Q: The target is a MarR family DNA-binding transcriptional regulator from Hyphomicrobiales, possibly one domain of it: MSENSAQTGATRELLRPRAIFFLNQANHAVRSRFEAALSEVEMTAIQYTVLSVIGRHDGLSSAELSRRFFVTPQTMNELIAGLQRRNLIVRTADPANKRILRMSVTAEGRELLRQCDELADRIERDVFRNMSDEEYHMLARLTRQLAHELRTRNETEA

The starting design is a 76-residue minibinder: PEEELSLEELFHDLFMMGLFLSFIPPSPGQKEAGLEYLEEMAEEFEELVRENPDVDEEDIDEFRESLEFFEDKIRQ

Where do they meet?

A: The binder's first helix lies along target residues Ala45 to His57. Its next loop and second helix meet the target's Arg67 to Thr72, and its third helix reaches Arg144, His148 and Arg151. All structures and binding changes here are computed, and none is confirmed by measurement.

Q: What happens in the first trial, Leu5→Met + Leu19→Gln?

A: Predicted affinity is much lower than for the start, which remains the running best. Met5 reaches target His57. Gln19 hydrogen-bonds to target Thr49 but loses leucine's contact with Ala45, and a polar amide may suit this greasy patch poorly.

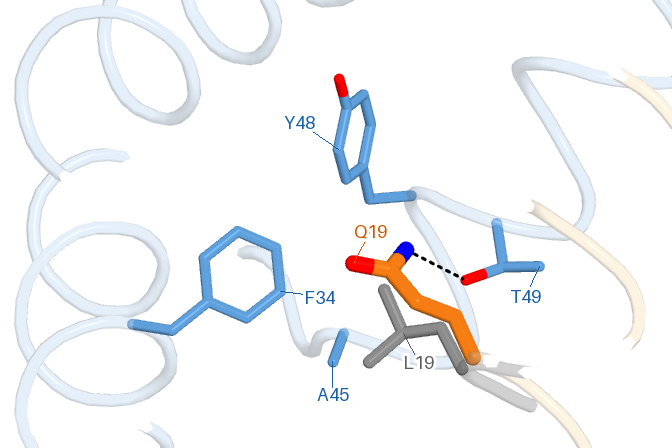
Leu19→Gln beside target Phe34, Ala45 and Thr49, with the old side chain gray, the new one orange and the target's residues blue. In every panel, a dashed line is a polar contact in that particular model; some don't hold up in repeat predictions, and the text doesn't count them.

Q: What about Met16→Leu + Glu40→Lys?

A: Predicted affinity is far lower. Branched Leu16 misses target Tyr48, which the longer methionine reaches, and Lys40 gives up the salt bridge to target Arg67. Either loss could matter.

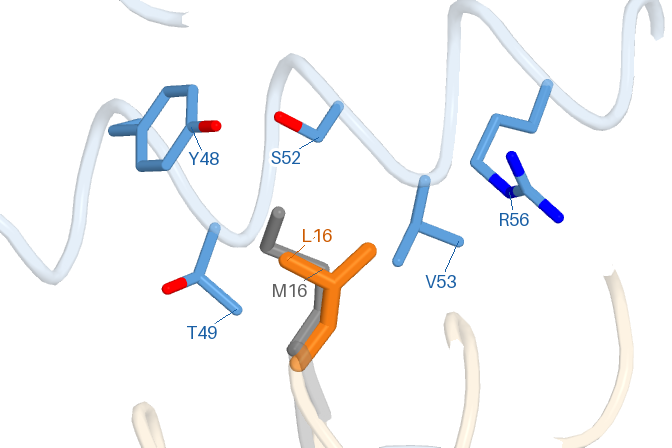
Met16→Leu with target Tyr48, Thr49, Ser52 and Val53.

Q: And Leu19→Tyr + Leu21→Tyr + Glu65→Ser?

A: Predicted affinity is lower. Tyr19 keeps leucine's partners, while Tyr21 makes no lasting contact. Ser65 hydrogen-bonds to target His148 and Arg151, but the binder's Glu68 loses its salt bridge to Arg151, possibly a poor exchange.

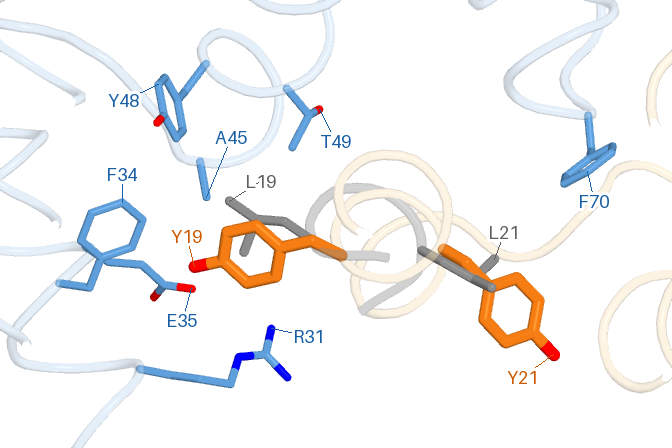
Leu19→Tyr and Leu21→Tyr with target Phe34, Ala45, Thr49 and Phe70.

Q: How does Glu2→Leu + Ile24→Gln + Ser27→Ala fare?

A: Predicted affinity is about the same, and the start stays. Position 2 remains off the interface, and Gln24 rests on target Ile46 as isoleucine does. Ala27 keeps the hydrogen bond to target Phe70, which runs between backbones and needs no serine hydroxyl.

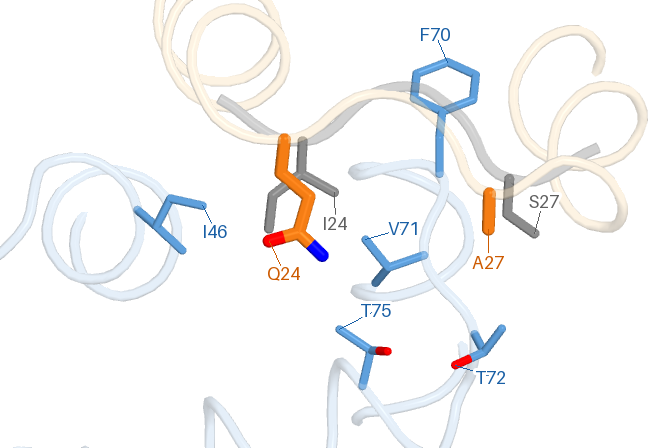
Ile24→Gln and Ser27→Ala with target Ile46, Phe70 and Val71.

Q: What does Phe20→Asn + Glu65→Gln do?

A: It leaves predicted affinity much lower. Phe20 fills a hydrophobic pocket formed by the target's Ile46, Thr49, Val50, Phe69, Val71 and Leu79. Small, polar Asn20 hydrogen-bonds to Thr49 but otherwise touches only Phe69. Gln65 still meets target His148, so the emptied pocket is the likelier cause.

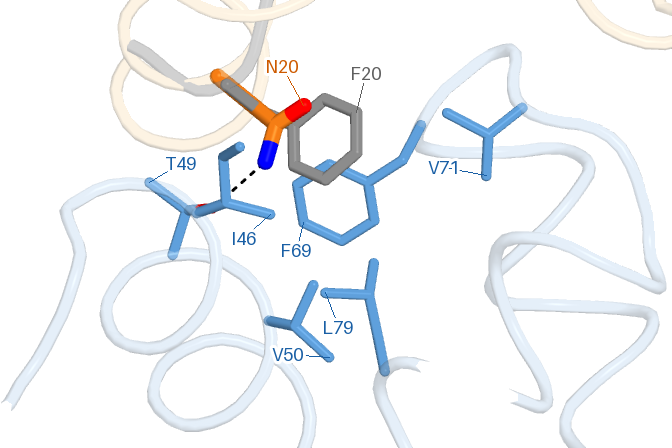
Phe20→Asn among target Ile46, Thr49, Val50, Phe69, Val71 and Leu79.

Q: And Ser27→Ala + Ile74→Val?

A: Predicted affinity is essentially unchanged, so neither is kept. Ala27 preserves the backbone bond, and the shorter Val74 still reaches target Phe70.

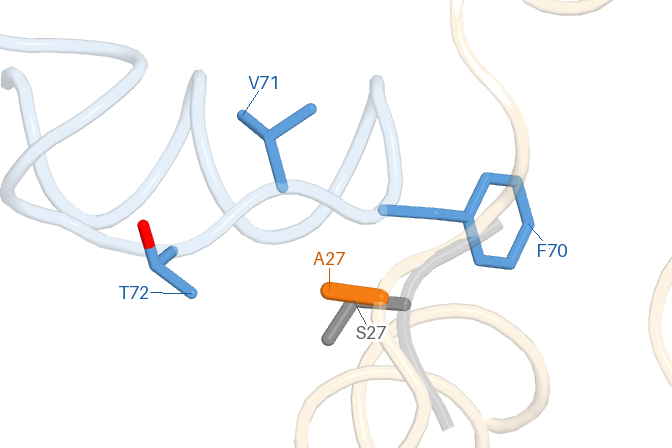
Ser27→Ala beside target Phe70, Val71 and Thr72.

Q: What comes of Leu5→Lys + Tyr37→Lys?

A: Predicted affinity is lower. Position 5 makes no stable contact either way. Lys37 still lies against target Arg67 and Arg68, but replaces tyrosine's hydrogen bond to Arg68 with a nearby positive charge that probably repels it.

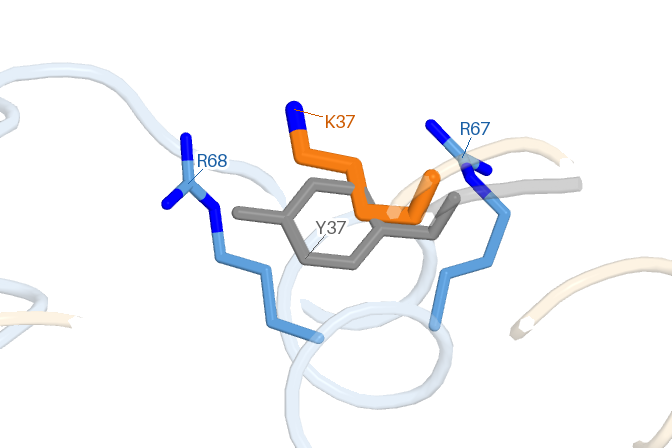
Tyr37→Lys beside target Arg67 and Arg68.

Q: What about Ala33→Gln + Leu38→Ala + Phe69→Gln?

A: Predicted affinity is far lower. Gln33 stays on target Arg67 and Gln69 settles against target Arg151, but Ala38 no longer reaches target Phe70. Removing two large hydrophobic side chains may also loosen the binder's own core.

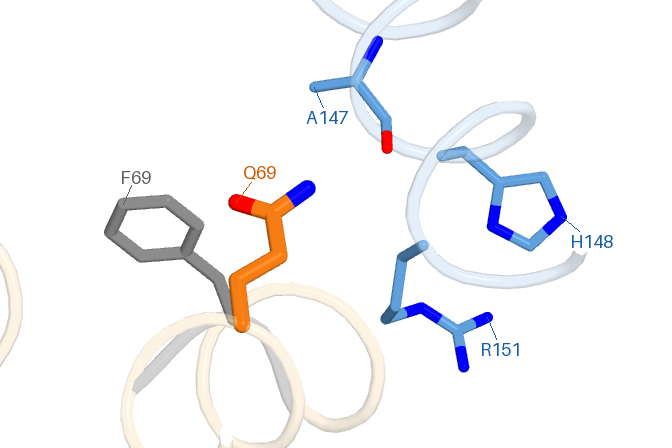
The binder's Phe69→Gln near target Ala147, His148 and Arg151.

Q: And Met16→Leu + Leu19→Tyr + Glu40→Gln?

A: Predicted affinity is much lower. The complex cannot be modelled with confidence, so there are no reliable new contacts to explain the result.

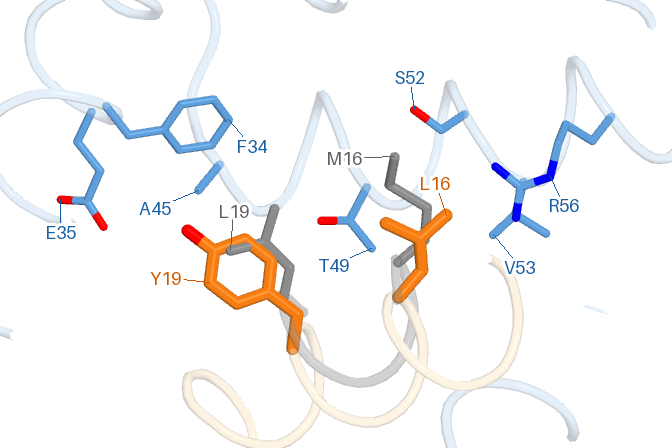
Met16→Leu and Leu19→Tyr with target Phe34, Ala45, Thr49 and Val53.

Q: How does Met17→Ile + Tyr37→Phe fare?

A: Predicted affinity is higher, and this becomes the running best. Ile17 leans on target Phe69, where methionine meets Phe70. Phe37 stays against target Arg67 and Arg68 without the hydrogen bond, suggesting that the ring suffices, as flat aromatics pair well with arginine. Neither substitution can be credited alone.

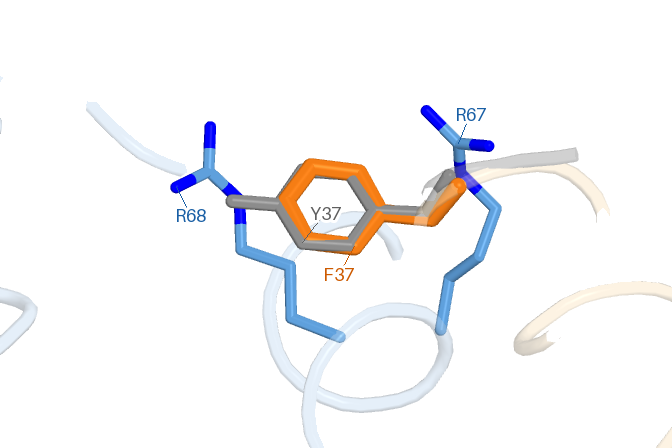
Tyr37→Phe against target Arg67 and Arg68.

Q: On that design, what does His12→Leu + Pro26→Tyr do?

A: Predicted affinity is far lower. Leu12 stays by target Arg56 but leaves Ser52. Tyr26 loses the contact proline now makes with target Phe70, and the binder's Ser27 loses its backbone bond there. Proline's rigidity may hold this loop in place.

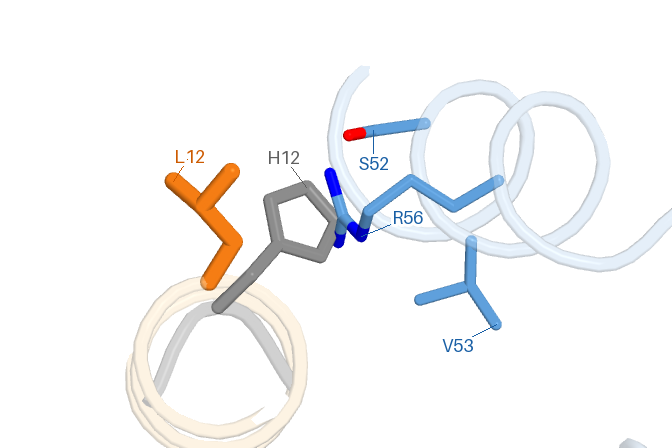
His12→Leu near target Ser52, Val53 and Arg56.

Q: And Gln30→Asp + Glu65→Trp?

A: The pair gives much lower predicted affinity. Gln30 lies across target Phe70, Val71 and Thr72, whereas the shorter, charged Asp30 only grazes that loop. Trp65 covers target Ala147 and His148 but forfeits the salt bridge Glu65 makes with target Arg144 in the running best. Both losses could contribute.

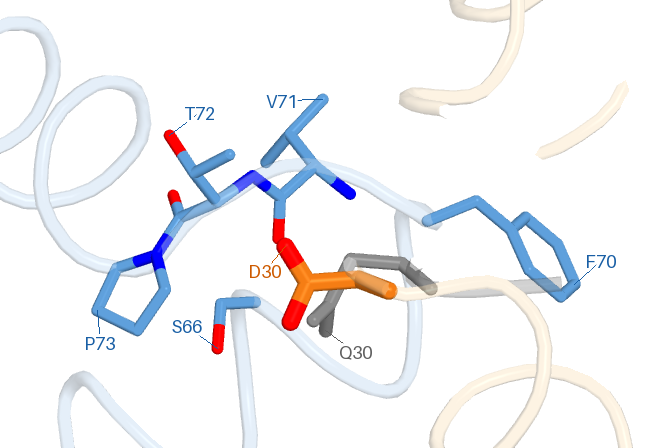
Gln30→Asp beside target Phe70, Val71, Thr72 and Pro73.

Q: What about Phe23→Asn + Glu68→Trp?

A: Predicted affinity is far lower. Phe23 spans target Arg31, Glu35, Ala45 and Ile46, while Asn23 reaches only Ile46. Trp68 touches target Arg151 but cannot form glutamate's salt bridge. Lost surface and lost charge pairing are both plausible causes.

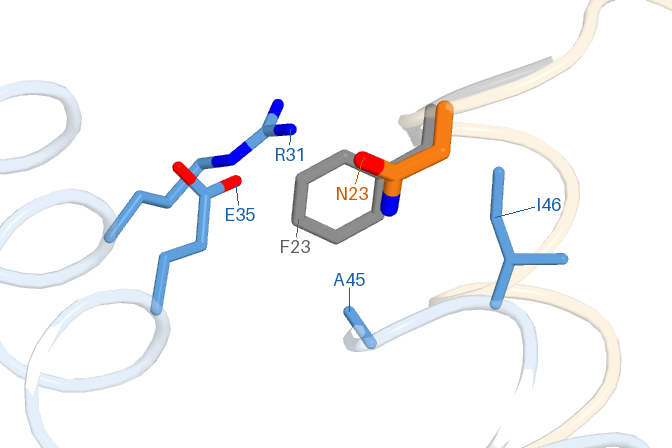
Phe23→Asn with target Arg31, Glu35, Ala45 and Ile46.

Q: What happens with Glu9→Asp + Ser27→Ala + Glu62→Ile?

A: Predicted affinity is higher, and all three pass into the running best. Asp9 forms a salt bridge with target Arg56, which glutamate only brushes. Ile62 stays against target Arg144, and the binder's Glu58 takes over the salt bridge there. Ala27 keeps its backbone bond and appears in two neutral trials, so the gain more likely comes from the other substitutions.

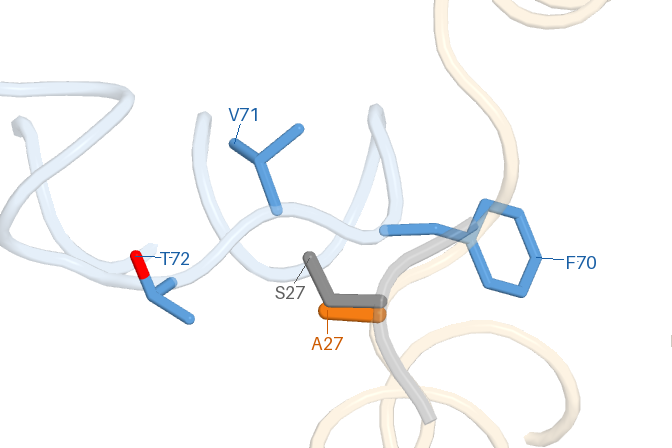
Ser27→Ala with target Phe70, Val71 and Thr72.

Q: From there, what about Leu19→Glu + Phe23→His + Phe37→Gln?

A: Predicted affinity is lower. Glu19 forms a salt bridge and His23 a hydrogen bond with target Arg31, but they lose target Phe34 and Glu35 respectively. Gln37 leaves target Arg68, and the binder's Glu40 loses its salt bridge to Arg67. The new polar bonds apparently do not repay these losses.

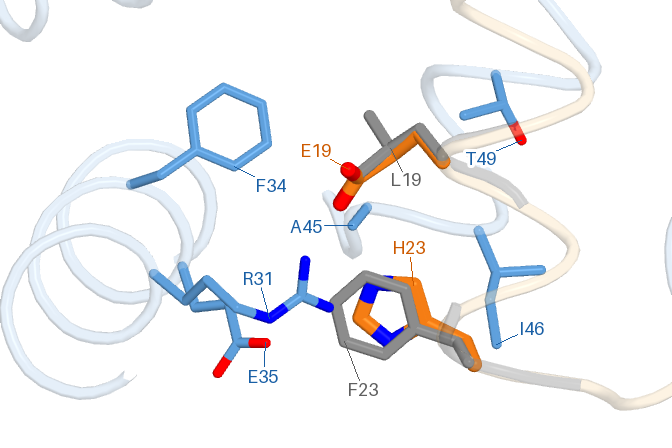
Leu19→Glu and Phe23→His with target Arg31, Phe34, Glu35 and Ile46.

Q: And Asp9→Glu + Glu36→Asp + Glu58→Gly?

A: Predicted affinity is lower here too. Glu9 hydrogen-bonds to target His57 instead of pairing with Arg56, and Gly58 drops the salt bridge to target Arg144. Position 36 hardly meets the target either way. The lost charge pairs may be responsible, and glycine can also weaken a helix.

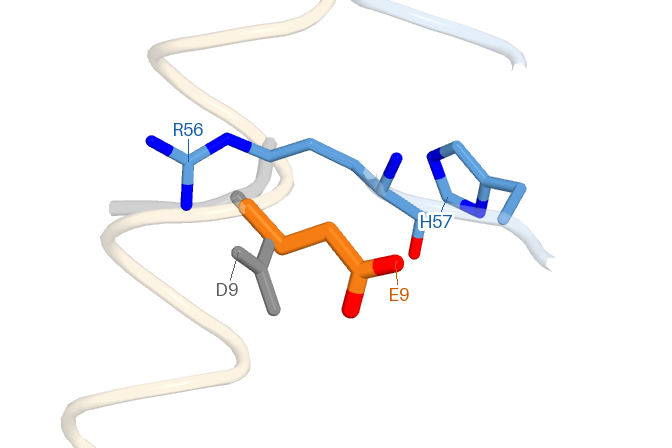
Asp9→Glu beside target Arg56 and His57.

Q: What does Met16→Leu + Ala27→Asp do?

A: It makes predicted affinity much lower. Asp27 keeps the backbone bond and adds contact with target Thr72, while Leu16 again misses target Tyr48. Every trial containing Leu16 falls sharply, which points to that substitution, though it is never tested alone.

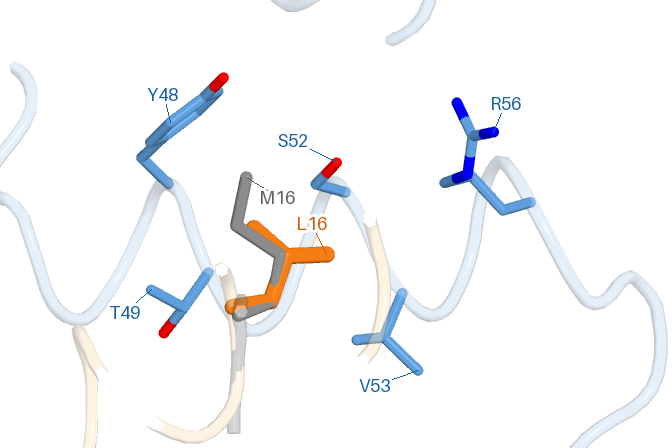
Met16→Leu near target Tyr48, Thr49, Ser52 and Val53.

Q: And Asp9→Pro + Ala27→Ile + Phe37→Tyr?

A: Predicted affinity is far lower. Pro9 loses the salt bridge to target Arg56 and may distort the first helix. Ile27 keeps the backbone bond and touches target Val71, and Tyr37 regains its hydrogen bond to target Arg68, evidently without making up the difference.

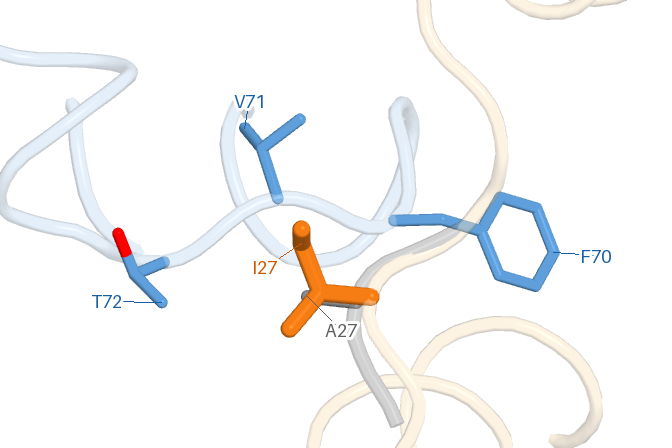
Ala27→Ile beside target Phe70, Val71 and Thr72.

Q: Which design is best overall?

A: The one carrying Glu9→Asp + Met17→Ile + Ser27→Ala + Tyr37→Phe + Glu62→Ile. Its predicted affinity is much higher than the start's, and its interface is modelled with confidence. Its sequence is: PEEELSLEDLFHDLFMIGLFLSFIPPAPGQKEAGLEFLEEMAEEFEELVRENPDVDEEDIDIFRESLEFFEDKIRQ

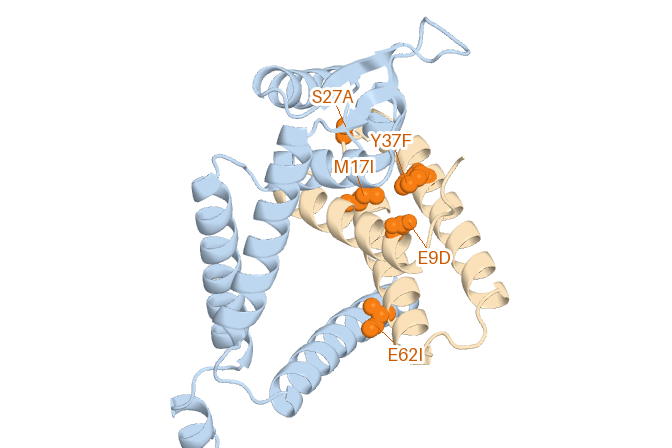
The whole final complex, target pale blue and binder pale orange, with side chains that differ from the start as orange spheres.

Q: What does this target want from a binder?

A: With the caution that no substitution is tested alone, the predictions favor a hydrophobic face on the binder's first helix: Met16 reaching target Tyr48, Leu19 against Phe34, Phe20 filling the pocket and Phe23 covering Ala45 and Ile46. Ile17 and His12 flank it. Around target Phe70, they favor the binder's Pro26, Gln30 and Leu38, with a small residue at 27 making the backbone bond.

The target's arginines suit the binder's acids: Asp9 for Arg56, Glu40 for Arg67, Glu58 and Glu65 for Arg144, and Glu68 for Arg151. They also accept nonpolar neighbours such as Phe37 and Ile62. The predictions disfavor leucine at 16, polar replacements at 19, 20 and 23, positive charge facing the arginines, and proline or glycine in place of the helical acids.